Client: The target is butyrate kinase from Mammaliicoccus sciuri. The site is a largely helical surface with adjoining strands and loops, and the binder is an antibody Fv.

Target sequence: MNKVVCNIGSNNTEYVLYNGNEKIIDKKLEKRKNYKLDSNQIINEAVNIAYSNGIYSFEIDEIDLVITK

Starting Fv: VH: QVQLVQSGAEVKETGESLNISCKVSGNSFDYHLISWVRQMPGNGLEWMGRISLGYSHTNYRPSFQGHVTISADKSTSTAYLQWRSLKASDTAMYYCARENFIEIKRGKYALHLDIWGQGTMVTVSS VL: EIVMTQSPLTLPVTPGAPASISCRSSQSLLHSKGYNYLDWYLQKPGQSPQLLIYLASYRFSGVPDRFSGSGSGTDFTLKISRVEAEDVGVYYCMQSLGEYDFGQGTRLEIK

The predicted pose of the binder on its target:
């Protein structure tokens, strides 16, 4: 039902929140300068974005990490 | 290693303002969710609310909404719990705790309070 | 708000004996494809709470295997197979569905 897709690019990570096939939120975050985000930080961010839109972690059915170039 | 270090004990009178702090120390950017939990003398734990340090987005238990303010300063990785006007019933131990995730299966995560601060005792005399 | 009710409120135990603590929720905690959103915490005397069990039955890192959790829906149990002196403290269940609610606590004592 609710899914967060994390598109991990070289300069930013894009977080897209879906309810079924409907896109709810699309946020891009620039990578922090002078360090590389690890997968744990990306997942924390995904949960934070869902939470800021009224979706608690138990309501998230999937978090997908997708590496893009 | 992440640690939560809280400000020291406070002895106050009713009507005074107060700001207590919870500093997240460690070697990473703060995408943390920080919860505040109250423990009144001789009583159990009571979740008050949370804040995202990175976005300053808050979620309050309704009974605390308007009574306290939860805020953050991301430049110092610090969360705050603030009272504009203290009441005697605010006498309690206050904990901050980090909400973190555990992967329970591929793509599914659960949040829990994995790291707790040492607590800040607040005593409010009438 | 989900009311979390623990029993017993005080549990005296002989060292080496098993212990069992019950937690009941006013609403089902069974969500998201069969997971129960119920955590257990221990607060030892003079210390901050520490996580023991998450999602009803998963032990947190570093928690001894004498601790186990079970249950589903509205009825949950924490068991200690062999109580040690270091296990003294107050045990709290908590529903973990986002706006957390703790049980009132169970004080485990050595008798």
């Amino acid at each position: 039902m609710n899914k967060v897709v994390c598109n991990i690019g070289s300069n930013n990570t894009e977080y897209v929140l879906y309810n079924g096939n409907e896109k709810i939120i699309d946020k891009k975050l620039e990578k922090r300068k002078n360090y590389k985000l690890d997968s744990n930080q990306i997942i924390n961010e995904a949960v934070n974005i869902a939470y800021s839109n009224g979706i608690y972690s138990f309501e998230i059915d999937e978090i997908d990490l997708v590496i893009t170039k | 290693q992440v640690q939560l270090v809280q400000s020291g004990a406070e002895v106050k009178e009713t009507g005074e303002s107060l700001n207590i702090s919870c500093k997240v120390s460690g070697n990473s950017f703060d995408y943390h969710l920080i919860s505040w939990v109250r423990q009144m003398p001789g009583n159990g734990l009571e979740w008050m609310g949370r804040i995202s340090l990175g976005y300053s987005h808050t979620n309050y238990r309704p009974s605390f909404q308007g009574h306290v303010t939860i805020s953050a300063d991301k430049s110092t990785s610090t969360a705050y719990l603030q009272w504009r006007s203290l009441k005697a019933s605010d006498t309690a131990m206050y904990y901050c705790a980090r909400e973190n995730f555990i992967e329970i299966k591929r793509g599914k995560y659960a949040l829990h309070l994995d790291i707790w601060g040492q607590g800040t005792m607040v005593t409010v005399s009438s | 708000e989900i009311v979390m009710t623990q029993s017993p409120l005080t549990l005296p135990v002989t060292p080496g004996a098993p212990a069992s603590i019950s937690c009941r929720s006013s609403q089902s905690l069974l969500h998201s494809k069969g997971y129960n959103y119920l955590d257990w915490y221990l607060q030892k005397p003079g210390q901050s709470p520490q996580l023991l069990i998450y999602l009803a039955s998963y032990r947190f890192s570093g928690v001894p295997d004498r601790f186990s959790g079970s249950g589903s829906g509205t009825d949950f149990t924490l068991k200690i197979s062999r109580v040690e002196a270091e296990d003294v403290g107050v045990y709290y269940c908590m529903q973990s569905l986002g706006e957390y609610d703790f049980g009132q606590g169970t004080r485990l004592e050595i008798k």

Consultant: All structures and binding effects here are computed predictions, not experimental findings. Numbering runs sequentially along each chain rather than by an antibody scheme. Binder residues carry VH or VL, and the others belong to the target. Each candidate is compared with the parent sequence, the best design so far.

Client: The first candidate is VH F29S/Y31N, in CDR-H1. VH F29 only grazes target Q41, while VH Y31 lies against Q41 and E45.

Consultant: The predicted effect is neutral, so the parent sequence stays. VH S29 brushes R32 and Q41. VH N31 hydrogen-bonds to E45, rests on N48, and bonds through its backbone to N44 and N48. The new bonds may only repay the cost of losing aromatic packing and stripping water from polar groups.

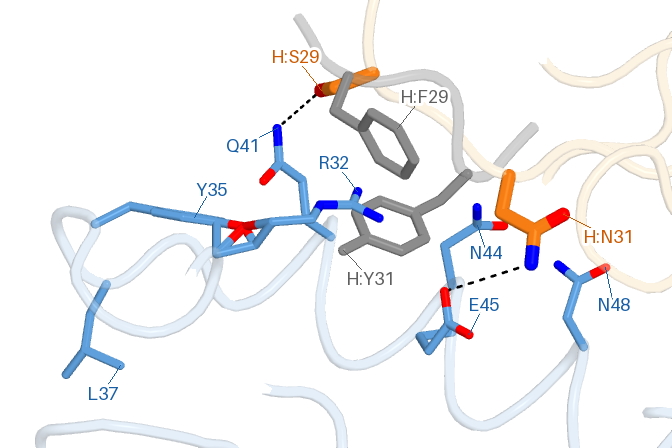
VH F29S/Y31N near target R32, Q41, N44, E45 and N48, with old side chains gray, new ones orange and target residues blue. Dashes in these pictures mark polar contacts in a single prediction; the discussion ignores those that don't recur across predictions.

Client: What about VH R50W? This CDR-H2 arginine rests against target Y51.

Consultant: It is expected to reduce affinity, and the arginine is kept. No reliable bound structure emerges, so contacts cannot explain the result. One possibility is that a rigid indole fits poorly where a flexible side chain lay.

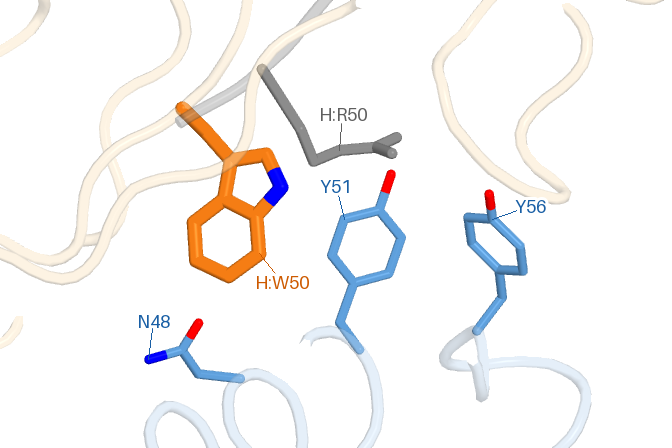
VH R50W with target N48, Y51 and Y56.

Client: VL E99L replaces a CDR-L3 glutamate that both touches target Y56 and hydrogen-bonds to it.

Consultant: The candidate is level by the score and is not adopted. Leucine keeps the packing without the bond, and VH Y31 gains contact with N44. That hydrogen bond seems dispensable, perhaps because water is an equally good partner.

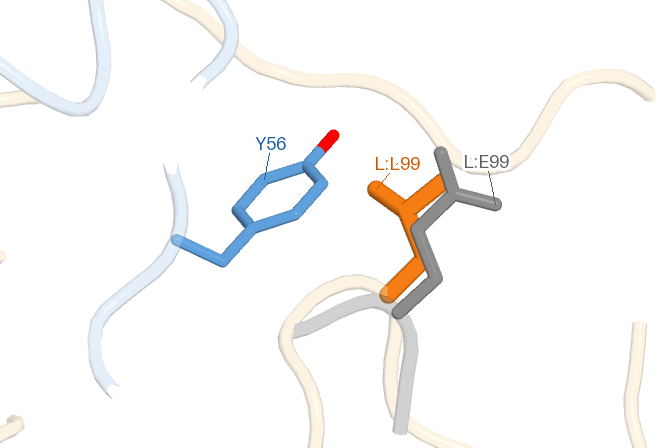
VL E99L beside target Y56.

Client: And VH L33P, in CDR-H1? The leucine sits against target N48 and Y51.

Consultant: Predicted affinity is about the same, and leucine stays. Proline touches both residues too. VH H32 and VH N100 gain hydrogen bonds to N44 and N40 respectively, while VH S52 loses its bond to N48 and VH F101 loses some packing. These changes plausibly cancel.

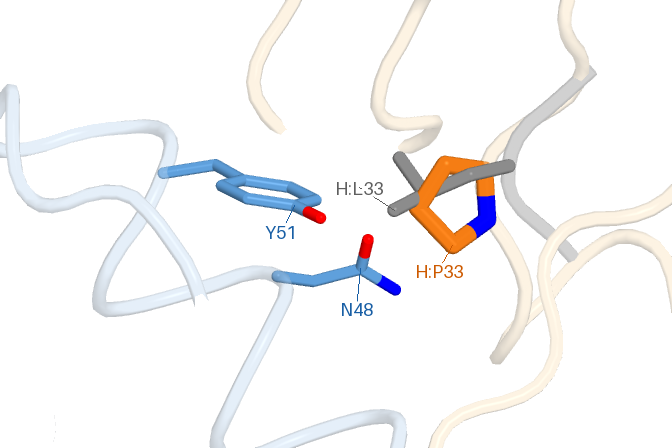
VH L33P with target N48 and Y51.

Client: Consider VH S52R/VL Y37F. The CDR-H2 serine contacts and hydrogen-bonds to target N48, and the CDR-L1 tyrosine leans on F58.

Consultant: The pair is inferior by the score and is dropped. The modelled complex is too uncertain to give new contacts. Arginine could crowd a space suited to serine, but its effect cannot be separated from the loss of the tyrosine hydroxyl.

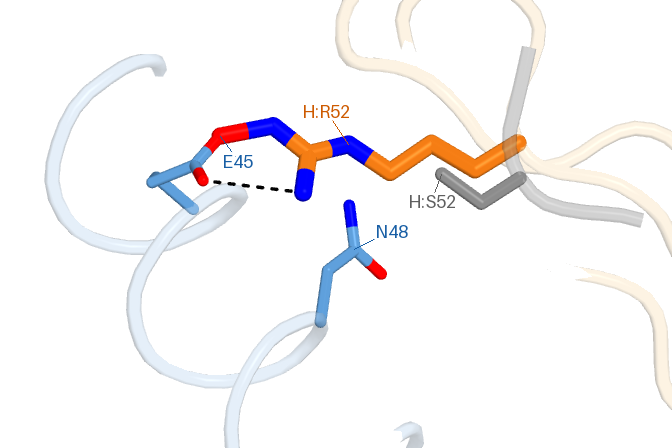
VH S52R near target E45 and N48.

Client: How does VH F29Y/L111D fare? VH F29 has that glancing contact with Q41, and VH L111, in CDR-H3, lies against target S57.

Consultant: It is expected to enhance affinity and becomes the parent sequence. VH Y29 settles against Q41, and VH D111 hydrogen-bonds to S57, whose hydroxyl is a natural partner for a carboxylate. The Fv also shifts: VH S52 and VH N59 engage Y51, and VH Y55 trades E45 for target S52. Either substitution, or the repositioning, could supply the gain.

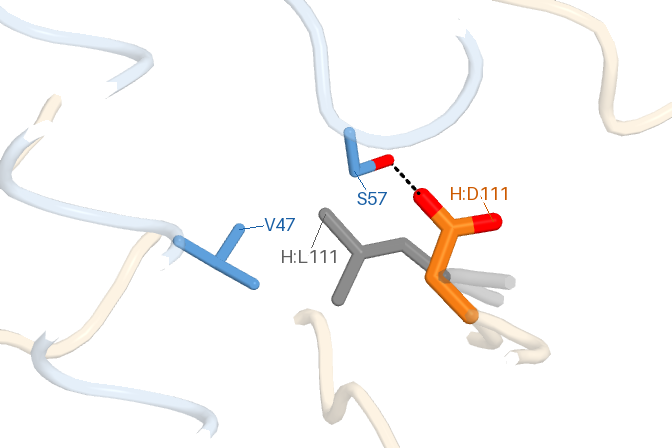
VH L111D with target V47 and S57.

Client: Next is VH F101V/VL G98P. The CDR-H3 phenylalanine now contacts target I43, V47, S57 and I63, with a backbone hydrogen bond to N44. The CDR-L3 glycine scarcely reaches F58.

Consultant: The predicted effect is positive, and both substitutions carry forward. VH V101 keeps the backbone bond and the V47 contact, while VL P98 fits against Y56 and F58. Elsewhere, the VH S28 backbone bonds to R32, and VH Y109 reaches I60. Proline may stiffen its loop while offering the aromatic rings a nonpolar surface, though its contribution is not isolated.

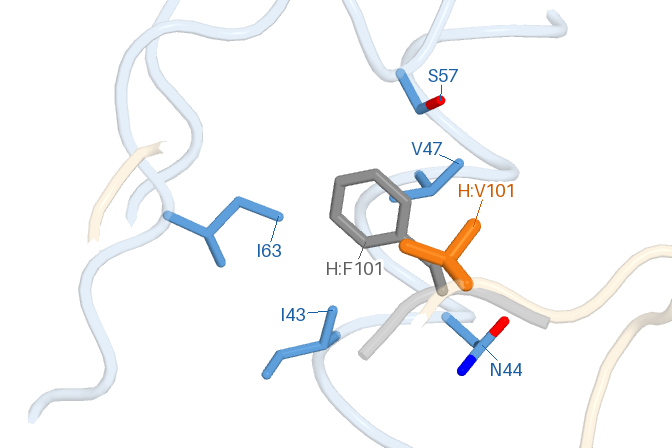
VH F101V among target I43, N44, V47, S57 and I63.

Client: What happens with VH T58M/VL P98I? The CDR-H2 threonine skims target Y51, and the proline has those contacts with Y56 and F58.

Consultant: This candidate is inferior by the score, so the parent sequence stands. Methionine still only skims Y51. Isoleucine loses Y56 and hardly reaches F58, and the bond from VH N59 to Y56 disappears. Lost proline packing is the likelier cause, although methionine may contribute.

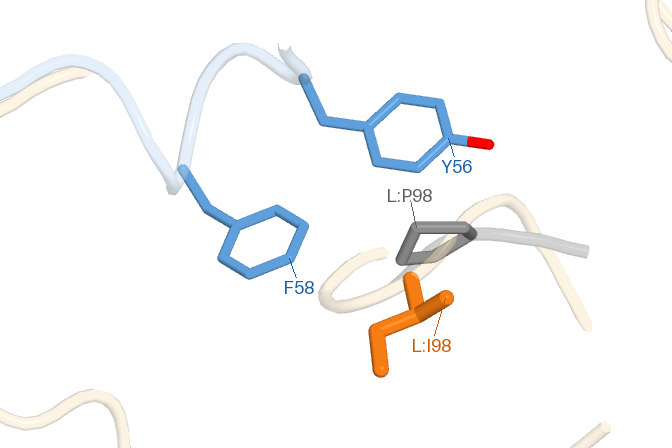
VL P98I beside target Y56 and F58.

Client: VH S28R/D30N alters CDR-H1. The serine bonds to target R32 through its backbone, and the aspartate has no stable target partner.

Consultant: Affinity is expected to stay similar, and neither is retained. VH R28 keeps the backbone bond and adds packing on R32 and Y35, VH N30 remains unengaged, and VH D111 loses its bond to S57. That loss, or repulsion between the arginines, may offset the added contact.

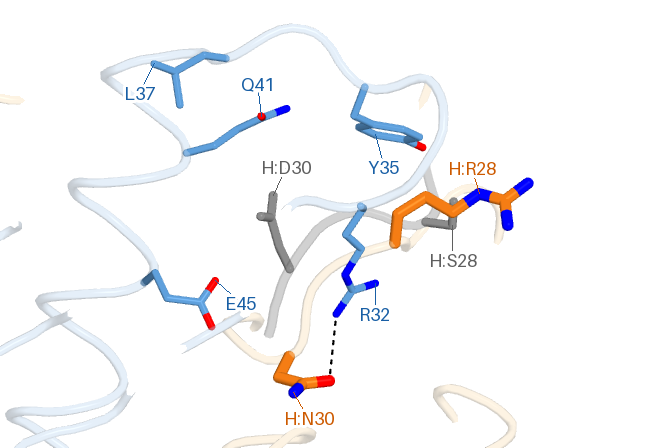
VH S28R/D30N near target R32, Y35 and Q41.

Client: What of VH N59Y? This CDR-H2 asparagine touches target Y51, bonds to it through backbone and side chain, and also bonds to Y56.

Consultant: The predicted effect is negative, so asparagine remains. Tyrosine makes only faint contact with either ring, and nearby VH S52 and VH Y55 lose packing. The short amide probably sets a hydrogen-bond geometry that a long aromatic side chain cannot reproduce.

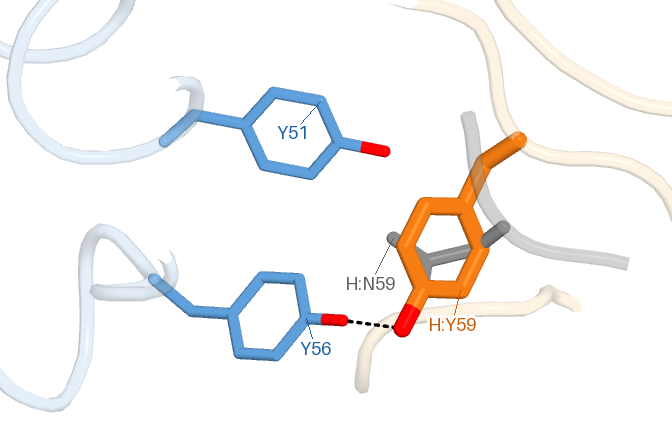
VH N59Y with target Y51 and Y56.

Client: Then take VH L33F/VL Y37D. The leucine contacts target N48 and Y51, and the tyrosine contacts F58.

Consultant: Together they are expected to reduce affinity and are set aside. VH F33 keeps both partners, but VH R50 and VH S52 come away from Y51, and VL D37 makes no lasting target contact. Crowding around Y51 and a charge placed near nonpolar F58 are both plausible causes.

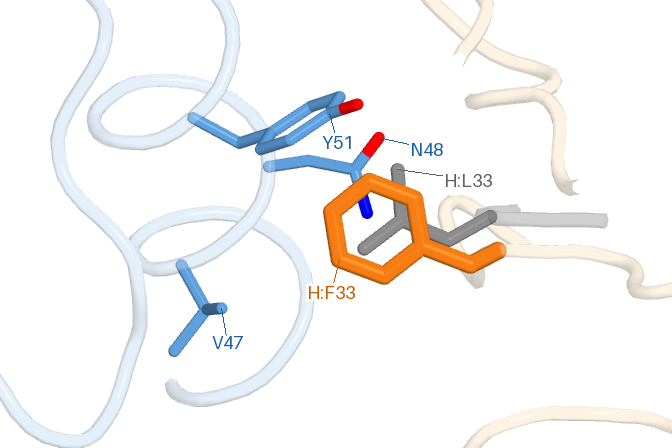
VH L33F near target V47, N48 and Y51.

Client: VL L97I changes a CDR-L3 leucine that rests on target F58.

Consultant: The predicted effect is neutral, leaving the parent sequence in place. Isoleucine rests on F58 as well, suggesting that this nonpolar contact tolerates different branching.

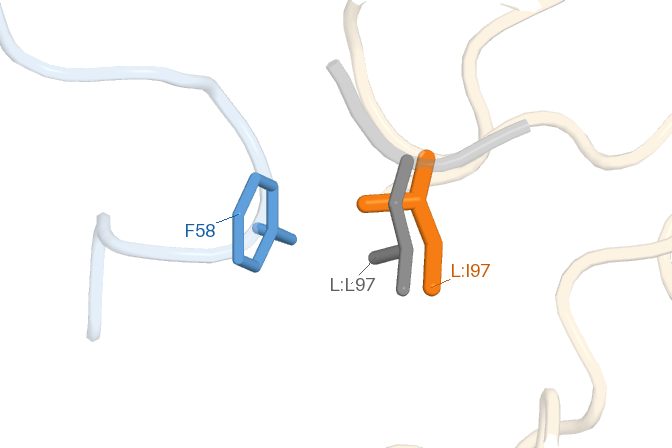
VL L97I beside target F58.

Client: How about VH Y31T? In the parent sequence, this tyrosine lies across target L29, E45 and N48.

Consultant: It is superior by the score and is carried forward. Threonine keeps only E45, but VH H32 now meets N44, the VH V101 backbone bonds to N40, and VL H31 bonds to the F58 backbone. Some contacts go, including the bond from VH N59 to Y56. A smaller residue may let the loops seat better. Size is probably not everything, since asparagine here was neutral, albeit alongside VH F29S in an earlier background.

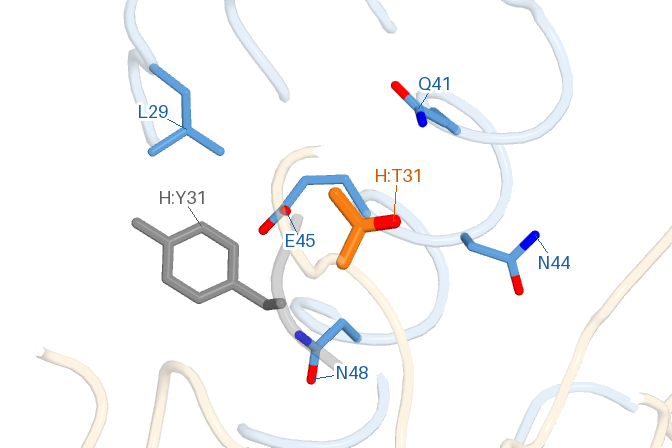
VH Y31T with target L29, N44, E45 and N48.

Client: In VH D111H/VL Y37V, the outgoing aspartate hydrogen-bonds to target S57, and the tyrosine lies against F58.

Consultant: The predicted effect is negative, and neither is kept. Histidine still bonds to S57, and valine still touches F58. A salt bridge from VH R106 to D64 is lost, while one from VH D30 to R32 forms. The contacts give no clear explanation.

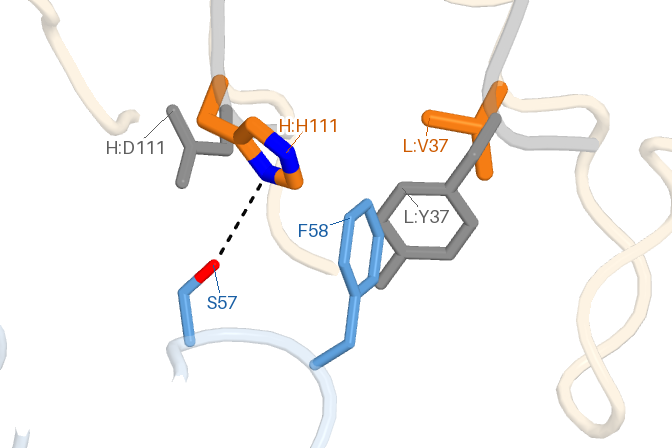
VH D111H/VL Y37V with target S57 and F58.

Client: What does VH L33F do alone? The leucine still sits against target N48 and Y51.

Consultant: It is inferior by the score, so leucine stays. Phenylalanine retains those contacts, but CDR-H2 loosens: VH S52 leaves Y51, VH Y55 leaves target S52, and VH N59 loses its backbone bond to Y51. Since compact proline was tolerated earlier, excess bulk is the likely problem.

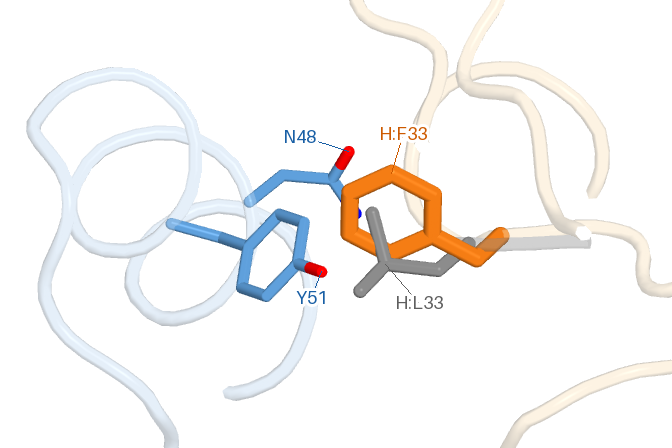
VH L33F beside target N48 and Y51.

Client: And VH H32N/VL P98E? The CDR-H1 histidine touches target N44, and the proline touches Y56 and F58.

Consultant: This pair is expected to reduce affinity greatly and is rejected. VH N32 merely brushes N48, and VL E98 has no steady partner. The backbone bonds from VH N59 to Y51 and VH V101 to N40 also vanish. Weakening two separate patches at once may explain the size of the drop, but neither substitution can be singled out.

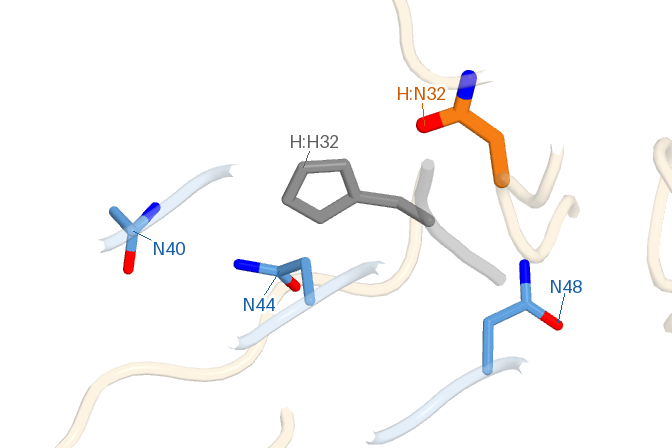
VH H32N near target N40, N44 and N48.

Client: What about VH H112L/VL Y37P? The CDR-H3 histidine has no persistent target contact, while the tyrosine rests on F58.

Consultant: The predicted effect is positive, and this becomes the parent sequence. Neither new residue holds a target contact, although VH N100 gains a hydrogen bond to N40. Direct contacts explain little here. An effect on loop shape or VH–VL packing is possible, from either substitution.

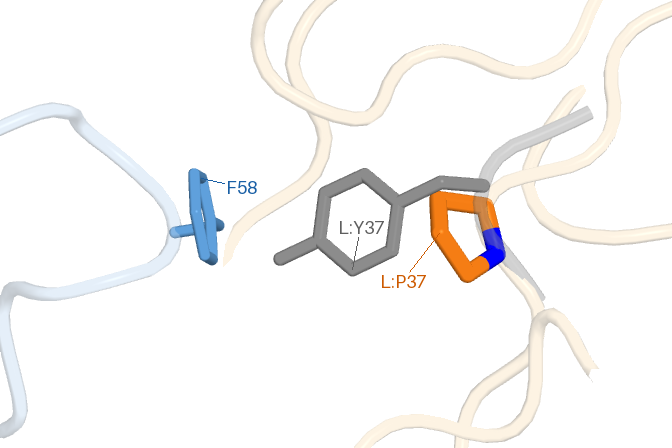
VL Y37P with target F58.

Client: Which design is best overall?

Consultant: The one carrying VH F29Y/Y31T/F101V/L111D/H112L and VL Y37P/G98P. It is far superior to the start by the score, and its interface is predicted with confidence.

Final Fv: VH: QVQLVQSGAEVKETGESLNISCKVSGNSYDTHLISWVRQMPGNGLEWMGRISLGYSHTNYRPSFQGHVTISADKSTSTAYLQWRSLKASDTAMYYCARENVIEIKRGKYADLLDIWGQGTMVTVSS VL: EIVMTQSPLTLPVTPGAPASISCRSSQSLLHSKGYNPLDWYLQKPGQSPQLLIYLASYRFSGVPDRFSGSGSGTDFTLKISRVEAEDVGVYYCMQSLPEYDFGQGTRLEIK

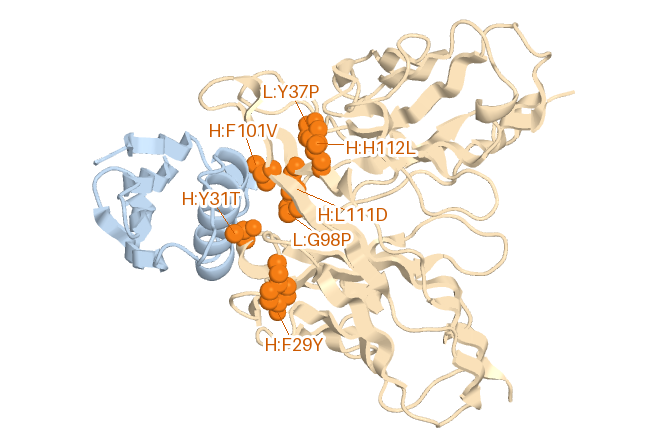
The final complex, with the target pale blue, the binder pale orange and side chains that differ from the start as orange spheres.

Client: So what does this target want from a binder?

Consultant: The predictions favor a close fit around its aromatic residues. Target Y51 is surrounded by VH L33, VH R50, VH S52, VH H57 and VH N59, with a compact nonpolar residue preferred at VH 33 and a short hydrogen-bonding amide at VH 59. Y56 and F58 suit proline at VL 98, while F58 also takes leucine or isoleucine at VL 97.

Along the polar stretch from N40 to N48, they favor small VH T31, packing from VH H32, and hydrogen bonds from VH S52, VH N100 and the VH V101 backbone. VH D111 offers S57 a polar partner, and VH Y109 lies against E62 and I63. Charges are matched in the final model, VH D30 with R32 and VH R106 with E62 and D64.

The predictions disfavor larger aromatics at VH 33, VH 50 and VH 59. Paired substitutions argue less directly against replacing VH H32, VH S52, VH D111 or VL P98. Extra contacts alone do not reliably improve predicted affinity, so favor side chains that let neighboring loops stay seated on Y51, Y56 and F58.